# Designing a minibinder for a Bartonella YadA-like protein

The target is a YadA-like family protein from Bartonella.

Target sequence: EKMETVLDDAKKYTDEKVENIVSEAKDYTDMKFDSLNYNIEGVKQEARQAAAIGLAVSSLRYEDAPGALSIAFSSGSWRSQSAIAFGAGYTSESGDIRSNVSVTTAGGHWGIGAGISVRLK

Starting binder sequence: SKLEEAMKVPQEQHIKAASKFAGLSEEEVEEIVEETVEEAKETGDPKEAAKKLIEKIKELGEEEGASPKRVKDAAEVLAPFIIISYAILN

Predicted starting complex, target first:
């Protein structure tokens, strides 16, 4: 009877320690899961911003006339993210070469792109 | 600034292209571009600075015996950088 009481107390103590460890592990796991979800949402936002940037930059149009130096503005939107772009372009006097440089921004980030084209025929 | 640093890679690629078009050294072209951007900042007139870039590259190419058409094309490829550099600094 006294021996059984001691074993019951030890078992109860052990069960309580295990329950606390499991609870702490669950809390730690939940915190890590929430952190991962937060990071995933950030990555999704950045991907949508990149798509909006692509739409903005690809919408820039420059003057095609030989010898023309022009500027252009554009915007793009993708899945509730938006971007703007500003660029300058030049068409050579012969019309054979075109060049452009652009700056774009979305979500407080900036980017620069540049291109050259050469007419073959 | 951070935007100026971001411009370095695309600017270097365009300088390489211009150098190959005109047969001029990358260092000569780069120096002229830098001077032209500084002039645009001082005068507030990037279009005029871009025209002077074209004239400077043309003069350098004539001294080296390069084709006038190739030298002009090289300078014109770089003109949008003058405009954009001015815009980001102002």
């Amino acid at each position: 009877e006294k021996m059984e009481t001691v074993l019951d107390d030890a078992k109860k103590y052990t069960d309580e320690k295990v329950e606390n460890i499991v609870s702490e592990a669950k809390d730690y796991t939940d915190m890590k899961f929430d952190s991962l979800n937060y990071n995933i949402e950030g990555v999704k936002q950045e991907a949508r911003q990149a798509a909006a940037i692509g739409l903005a930059v690809s919408s820039l149009r420059y003057e095609d006339a030989p010898g023309a130096l022009s500027i252009a503005f554009s915007s793009g939107s993708w899945r509730s993210q938006s971007a703007i772009a500003f660029g300058a372009g030049y068409t050579s006097e012969s019309g054979d070469i075109r060049s452009n440089v652009s700056v774009t921004t979305a979500g407080g980030h900036w980017g620069i792109g540049a291109g050259i084209s050469v007419r073959l025929k | 600034s951070k935007l100026e640093e971001a411009m370095k890679v695309p600017q270097e690629q365009h300088i390489k292209a211009a150098s190959k078009f005109a047969g001029l050294s990358e260092e000569e072209v780069e120096e002229i571009v830098e001077e032209t951007v500084e002039e645009a900042k001082e005068t507030g007139d990037p279009k005029e600075a871009a025209k002077k870039l074209i004239e400077k590259i043309k003069e350098l190419g004539e001294e080296e015996g390069a084709s006038p058409k190739r030298v002009k094309d090289a300078a014109e490829v770089l003109a949008p950088f003058i405009i954009i550099s001015y815009a980001i600094l102002n």

All structures and outcomes here are computed predictions, with no experimental check.

## Trial 1

How does Y86H change binding to the target?

Result: It erodes predicted binding, so the starting design remains the baseline, the best design so far. The replacement puts a smaller, more polar ring in the binder's helix 4. Neither version can be placed reliably on the target, so contacts cannot explain the decline.

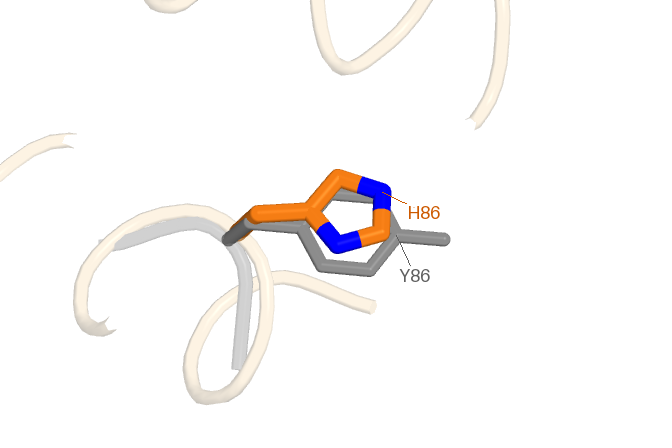
Y86H, with the old side chain gray and the new one orange; target residues, blue in close-ups, are too distant to appear. Only one of the repeated predictions is pictured each time, with dashes for its possible hydrogen bonds; a bond that most other predictions lack is treated as absent in the text.

## Trial 2

Is K47R/E76Q affinity-enhancing, affinity-reducing or affinity-neutral?

Result: Affinity-reducing, by prediction, and the pair is dropped. K47R keeps a positive charge in helix 3, while E76Q removes a negative one from helix 4. The binder still lacks a dependable position on the target, leaving the cause unclear.

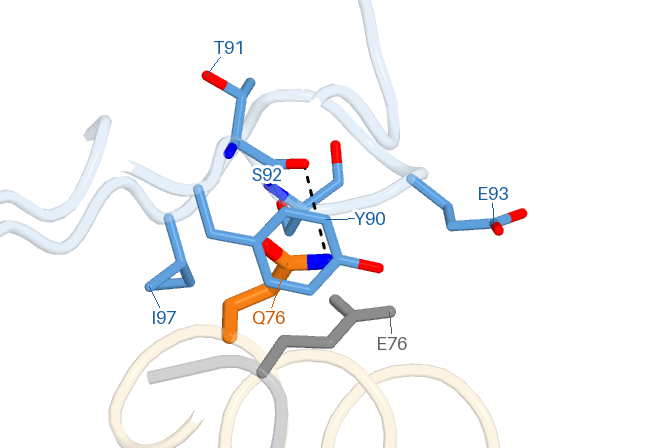
E76Q beside target Tyr90, Ser92, Glu93 and Ile97.

## Trial 3

Does F21Y/P80M help, hurt or make no difference?

Result: It helps predicted binding greatly and becomes the baseline. The binder now docks convincingly. In helix 1, its Tyr21 hydrogen-bonds to target Asp96 and lies against Asp96, Ile97 and Val118. In helix 4, its Met80 rests on target Leu69 and Tyr90.

Tyrosine adds a hydroxyl to the existing ring, and methionine swaps a helix-disrupting proline for a flexible, nonpolar side chain. Either or both could account for the gain.

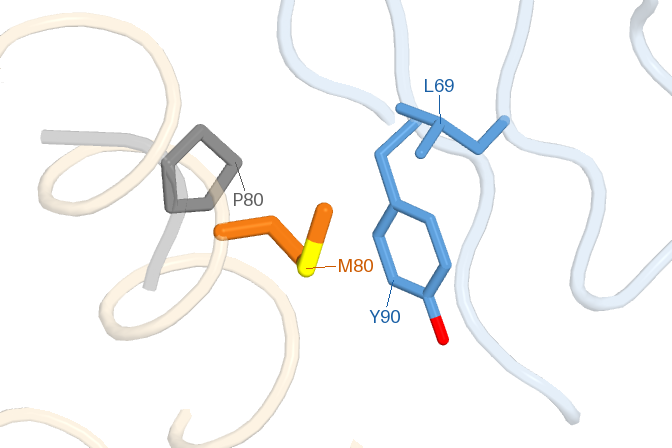
P80M near target Leu69 and Tyr90, with the old binder laid onto the new pose.

## Trial 4

Where does H14M stand relative to the baseline?

Result: About level in predicted binding, so His14 stays in helix 1. Histidine hydrogen-bonds to target Ser99 and the Gly115 backbone, and touches Ala114, Gly115 and Ile116. Methionine simply leans on Ser99 and Ile116. Shifts elsewhere, including a new hydrogen bond from binder Asp73 to target Ser92, may offset the lost bonds.

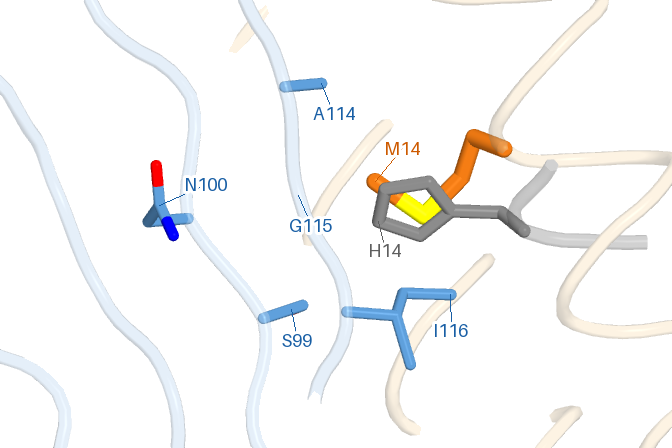
H14M among target Ser99, Ala114, Gly115 and Ile116.

## Trial 5

How does the K72Y/V77W variant bind compared with the baseline?

Result: It is predicted to bind far more weakly and is discarded. In the baseline's helix 4, Lys72 only grazes target Glu93, whereas Val77 nestles against target Tyr90 and Ile97. The variant has no reliable placement. Tryptophan may be too bulky for the valine's space, though K72Y could also contribute.

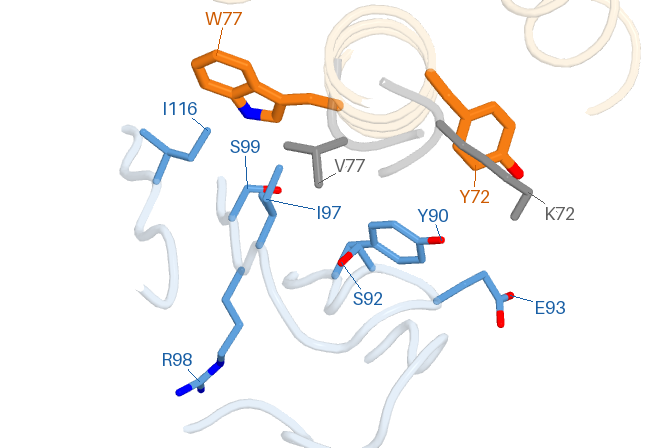
V77W and K72Y with target Tyr90, Ser92, Glu93 and Ile97.

## Trial 6

Does L3P/M7Y impair binding to the target?

Result: Yes, predicted binding is impaired, and the baseline stands. In helix 1, binder Leu3 sits against target Ile112, which Pro3 scarcely reaches. Binder Tyr7 keeps methionine's contacts with target Val101 and Ile112. Lost nonpolar contact at position 3 is a plausible cause, but neither replacement is tested alone.

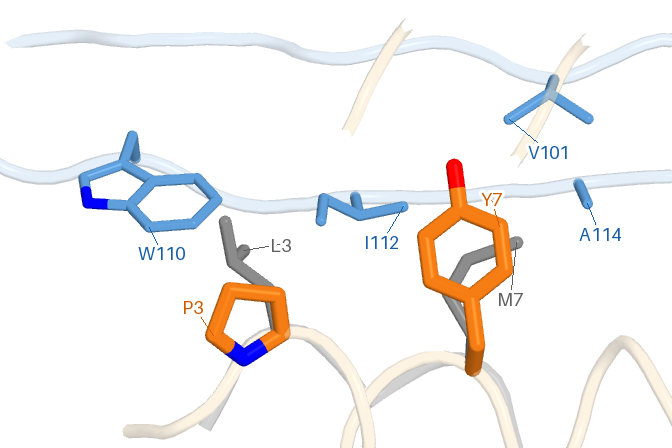
M7Y and L3P near target Val101, Trp110, Ile112 and Ala114.

## Trial 7

What does D73S/V77Q do to binding?

Result: It sharply erodes predicted binding and is set aside. In the baseline's helix 4, Asp73 touches target Ser92 and hydrogen-bonds to Ser94, while binder Val77 covers target Tyr90 and Ile97. With both replaced, the docking becomes uncertain. A polar glutamine may be a poor match for that largely nonpolar patch, though the pair alone cannot establish this.

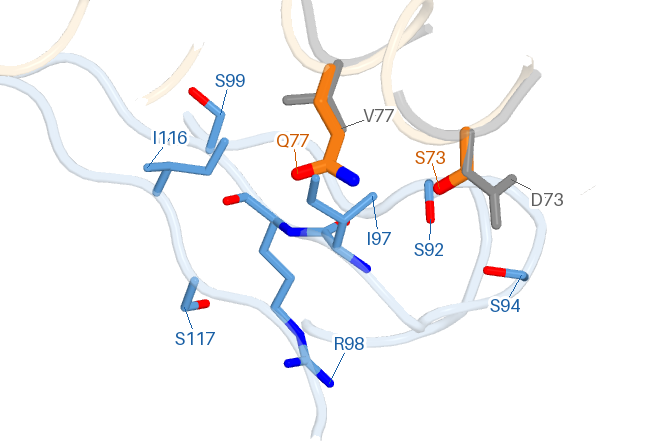
V77Q and D73S near target Ser92, Ser94 and Ile97, with the variant laid onto the earlier design's pose.

## Trial 8

Does H14T count as affinity-enhancing, affinity-reducing or affinity-neutral?

Result: Roughly affinity-neutral as modelled, and it is not adopted. The short threonine only brushes target Ala114 and Ile116, giving up histidine's hydrogen bonds to Ser99 and Gly115. As with H14M, binder Asp73 gains a bond to target Ser92, while binder Tyr21 loses its bond to target Asp96. Both trials suggest that the histidine's bonds are dispensable.

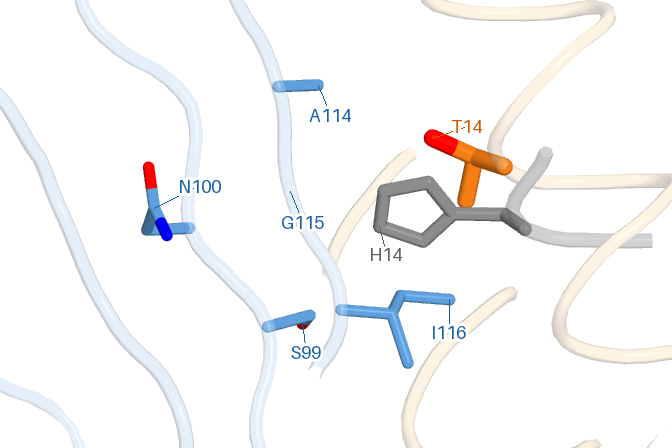
H14T facing target Ser99, Ala114, Gly115 and Ile116.

## Trial 9

How does D73S rate: helpful, harmful or neutral?

Result: About neutral for predicted binding, so Asp73 stays. Serine keeps the hydrogen bond to Ser94 in a target loop. It loses contact with target Ser92 but removes a negative charge near target Asp96, and these effects may cancel. This points to V77Q as the likelier source of the loss in trial 7.

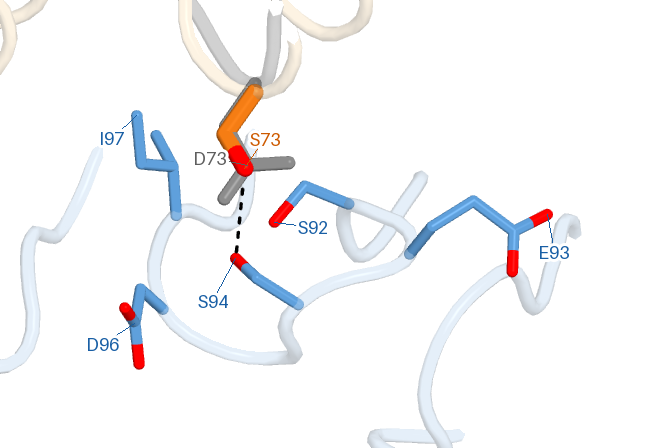
D73S beside target Ser92, Ser94 and Asp96.

## Trial 10

Where does A18G/F81W place the binder relative to the baseline?

Result: Far behind in predicted binding, so neither replacement is kept. Binder Ala18 in helix 1 lightly touches target Ile97 and Ile116, and binder Phe81 in helix 4 rests on target Val101. The variant cannot be docked with confidence. Glycine may loosen its helix, tryptophan may crowd the interface, or both.

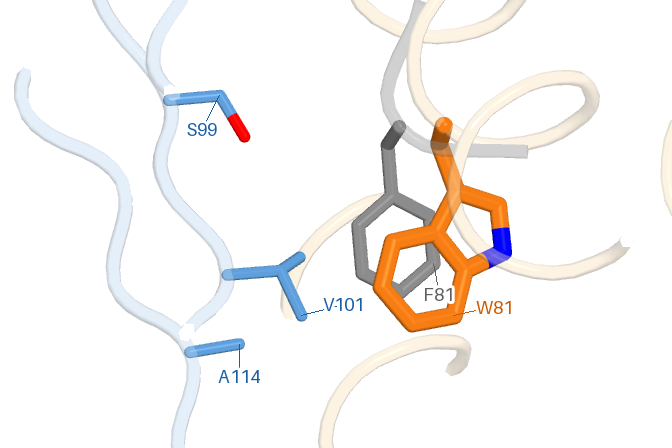
F81W near target Ser99, Val101 and Ala114.

## Trial 11

Compared with the baseline, how tightly does P10I/K72R bind?

Result: Much more weakly, according to the prediction, and it is dropped. Binder Pro10 in helix 1 lies against target Ala114, while binder Lys72 hardly meets target Glu93. After the replacements, no trustworthy arrangement emerges. Branched isoleucine might fit poorly where compact proline sits, but the contacts do not settle the cause.

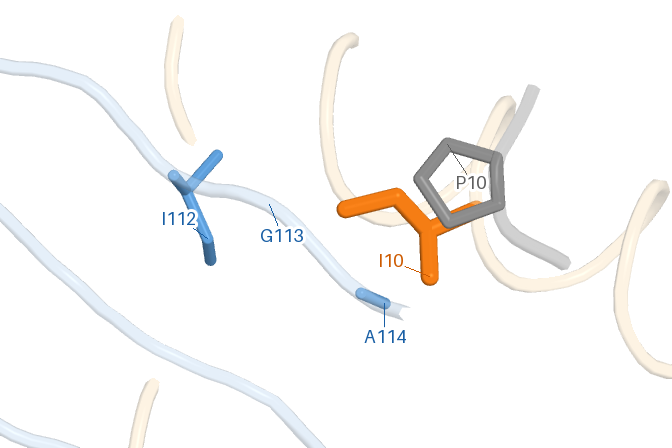
P10I opposite target Ile112, Gly113 and Ala114.

## Trial 12

Is binding impaired by M7Q/D73N?

Result: Yes, predicted binding is severely impaired, and the baseline is unchanged. Binder Met7 had covered target Val101 and Ile112, and binder Asp73 had bonded to target Ser94; now the whole placement is uncertain. Since position 73 tolerates serine, a polar glutamine on that nonpolar surface is the stronger suspect, although asparagine is untested alone.

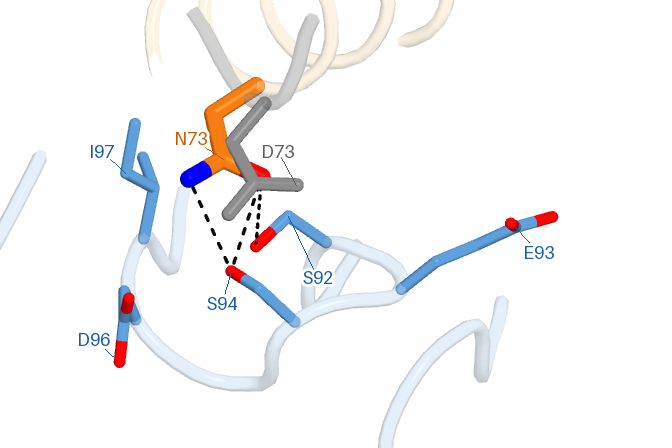
D73N alongside target Ser92, Ser94 and Asp96.

## Trial 13

How does A17V alter binding to the target?

Result: It boosts predicted binding and joins the baseline. In helix 1, binder Ala17 reaches only target Ile116, whereas valine also meets Ile97 and Val118. Its extra methyl groups probably fill space over these nonpolar strand residues. Meanwhile, binder Asp73 gains a hydrogen bond to the backbone of target Ser94, and binder Tyr21 loses its bond to target Asp96.

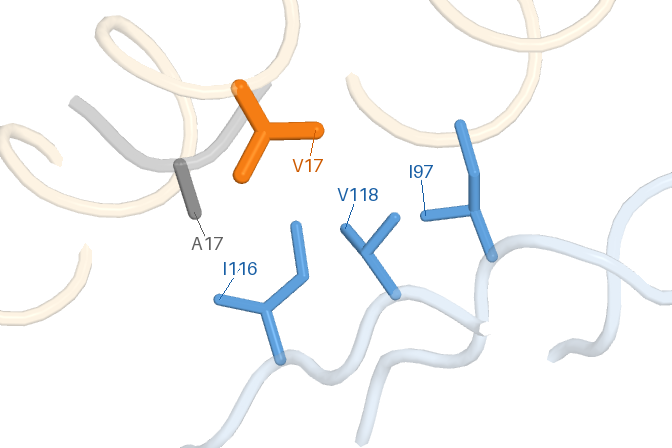
A17V with target Ile97, Ile116 and Val118.

## Trial 14

Which describes V77A: affinity-enhancing, affinity-reducing or affinity-neutral?

Result: Strongly affinity-reducing in the prediction, so Val77 stays. Valine touches target Tyr90, Ser92 and Ile97, but alanine retains only Ile97. Binder Val17 also loses contact with target Ile97. This single replacement suggests that position 77 needs enough nonpolar bulk to span the gap between target Tyr90 and Ile97.

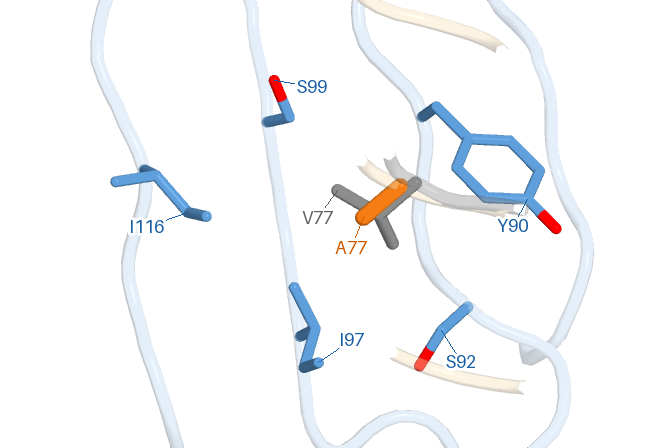
V77A among target Tyr90, Ser92 and Ile97.

## Trial 15

Does V77I/S85F help, hurt or leave binding alone?

Result: It leaves predicted binding about the same and is not carried forward. Binder Ile77 keeps valine's contacts and adds target Arg98 and Ser99. Farther along helix 4, Ser85 skims target Val101, whereas Phe85 lies on target Ile112. Losses elsewhere may balance these gains, since binder Val17 parts from target Ile97 and Val118.

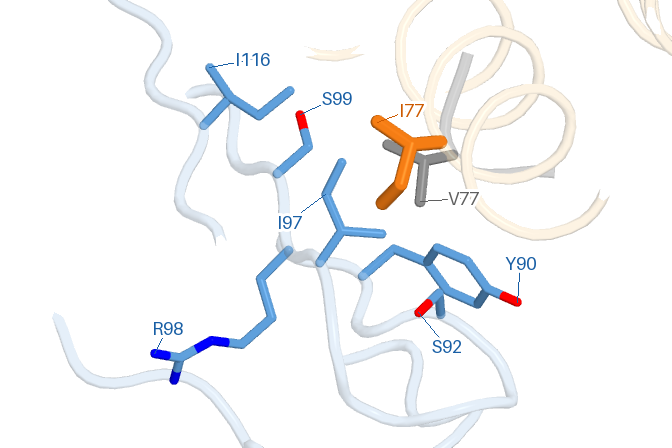
V77I with target Tyr90, Ser92, Ile97, Arg98 and Ser99.

## Trial 16

Where does V17A/A74D stand against the baseline?

Result: Far behind in computed binding, and it is discarded. V17A undoes the gain of trial 13, trimming the side chain that meets target Ile97, Ile116 and Val118. A74D puts a charge in helix 4 where alanine just reaches target Ile97. The variant has no dependable docking, and burying that charge may add to the cost of losing valine.

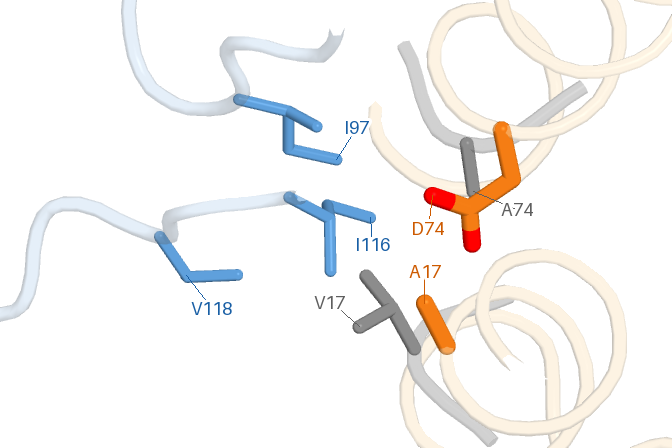
V17A and A74D near target Ile97, Ile116 and Val118.

## Trial 17

How does binding by P10I/M80S compare with the baseline?

Result: It is expected to be far weaker, so the baseline holds. Binder Pro10 had met target Ala114, and binder Met80 target Leu69 and Tyr90; the variant cannot be positioned reliably. Serine is probably too short and polar to stand in for methionine. However, P10I also features in the large loss of trial 11, so either replacement could be responsible.

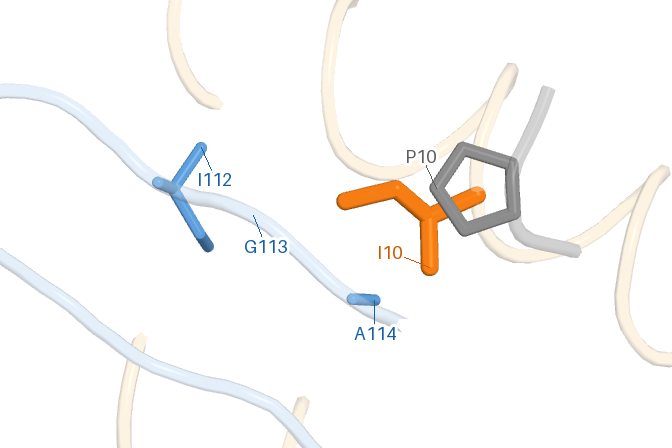
P10I beside target Ile112, Gly113 and Ala114.

## Trial 18

Does S85I impair binding?

Result: No; predicted binding is left essentially intact, and Ser85 is retained. Isoleucine makes fuller contact with target Val101 than serine does. At the same time, binder Met7 leaves Val101 for target Gly113 and Ala114, so the replacement may mostly redistribute nonpolar contact.

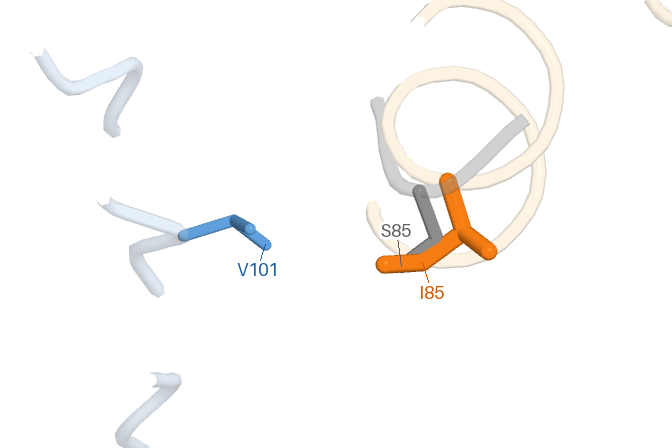
S85I next to target Val101.

## Trial 19

What effect does E63K/E76F have on binding?

Result: It boosts predicted binding, and both replacements are kept. In helix 4, binder Glu76 hydrogen-bonds to target Tyr90 but sits near the likewise negative Glu93. Phenylalanine removes that charge and lays its ring against Tyr90. Elsewhere, binder Tyr21 regains its bond to target Asp96, while binder Val17 loses target Ile97 and Val118.

Position 63, in helix 3, makes no lasting target contact with either side chain. E76F is therefore the likelier contributor, though it is not tested alone.

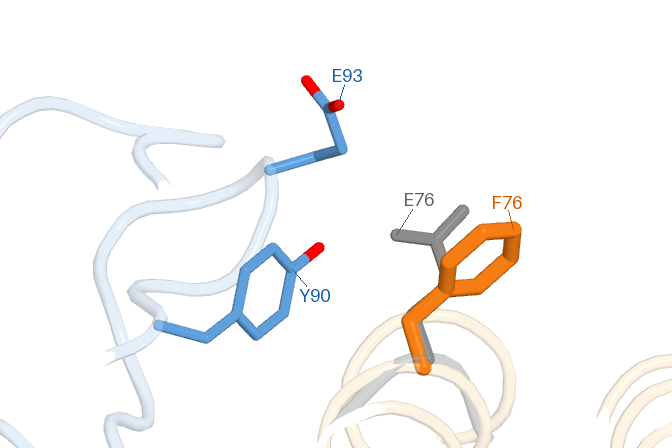
E76F with target Tyr90 and Glu93.

## The final design

The best design overall carries A17V/F21Y/E63K/E76F/P80M. It has a confidently modelled interface and is predicted to bind far better than the start.

Final binder sequence: SKLEEAMKVPQEQHIKVASKYAGLSEEEVEEIVEETVEEAKETGDPKEAAKKLIEKIKELGEKEGASPKRVKDAAFVLAMFIIISYAILN

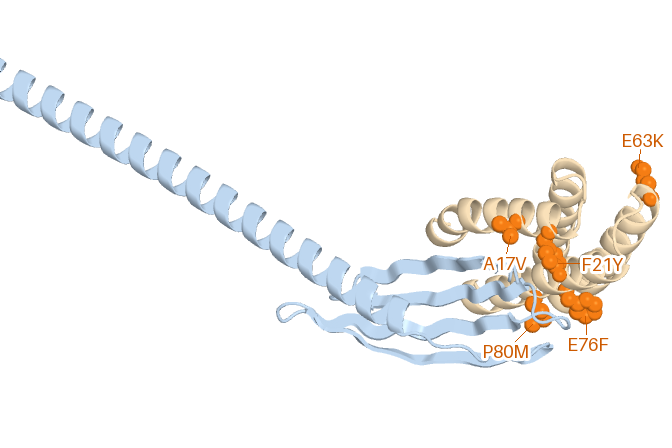
The whole final complex, with the target pale blue, the binder pale orange and side chains that differ from the start as orange spheres.

## What this target wants from a binder

The predictions favor a mostly nonpolar face, formed by binder helices 1 and 4, laid across the target's strands. On helix 4, Phe76, Val77 and Met80 gather around target Tyr90. Position 77 appears to need a medium-sized nonpolar side chain: valine serves, isoleucine is tolerated alongside S85F, and alanine is much worse. Binder Phe81, Ile84 and Ile88 cover target Val101, and binder Leu89 meets target Ile112.

On helix 1, the favored design has Met7 on target Ile112, Pro10 on target Ala114, and valine rather than alanine at position 17, against target Ile116. Binder His14, Tyr21 and Asp73 supply hydrogen bonds, although position 14 accepts methionine or threonine and position 73 accepts serine. Extra bulk at position 85 brings no clear benefit.

Above all, the predictions argue against shrinking binder Val77. They also disfavor variants with polar side chains at positions 7, 74, 77 or 80, tryptophan at 77 or 81, isoleucine at 10, proline at 3 or glycine at 18. Those warnings come from paired replacements, so each is less certain individually.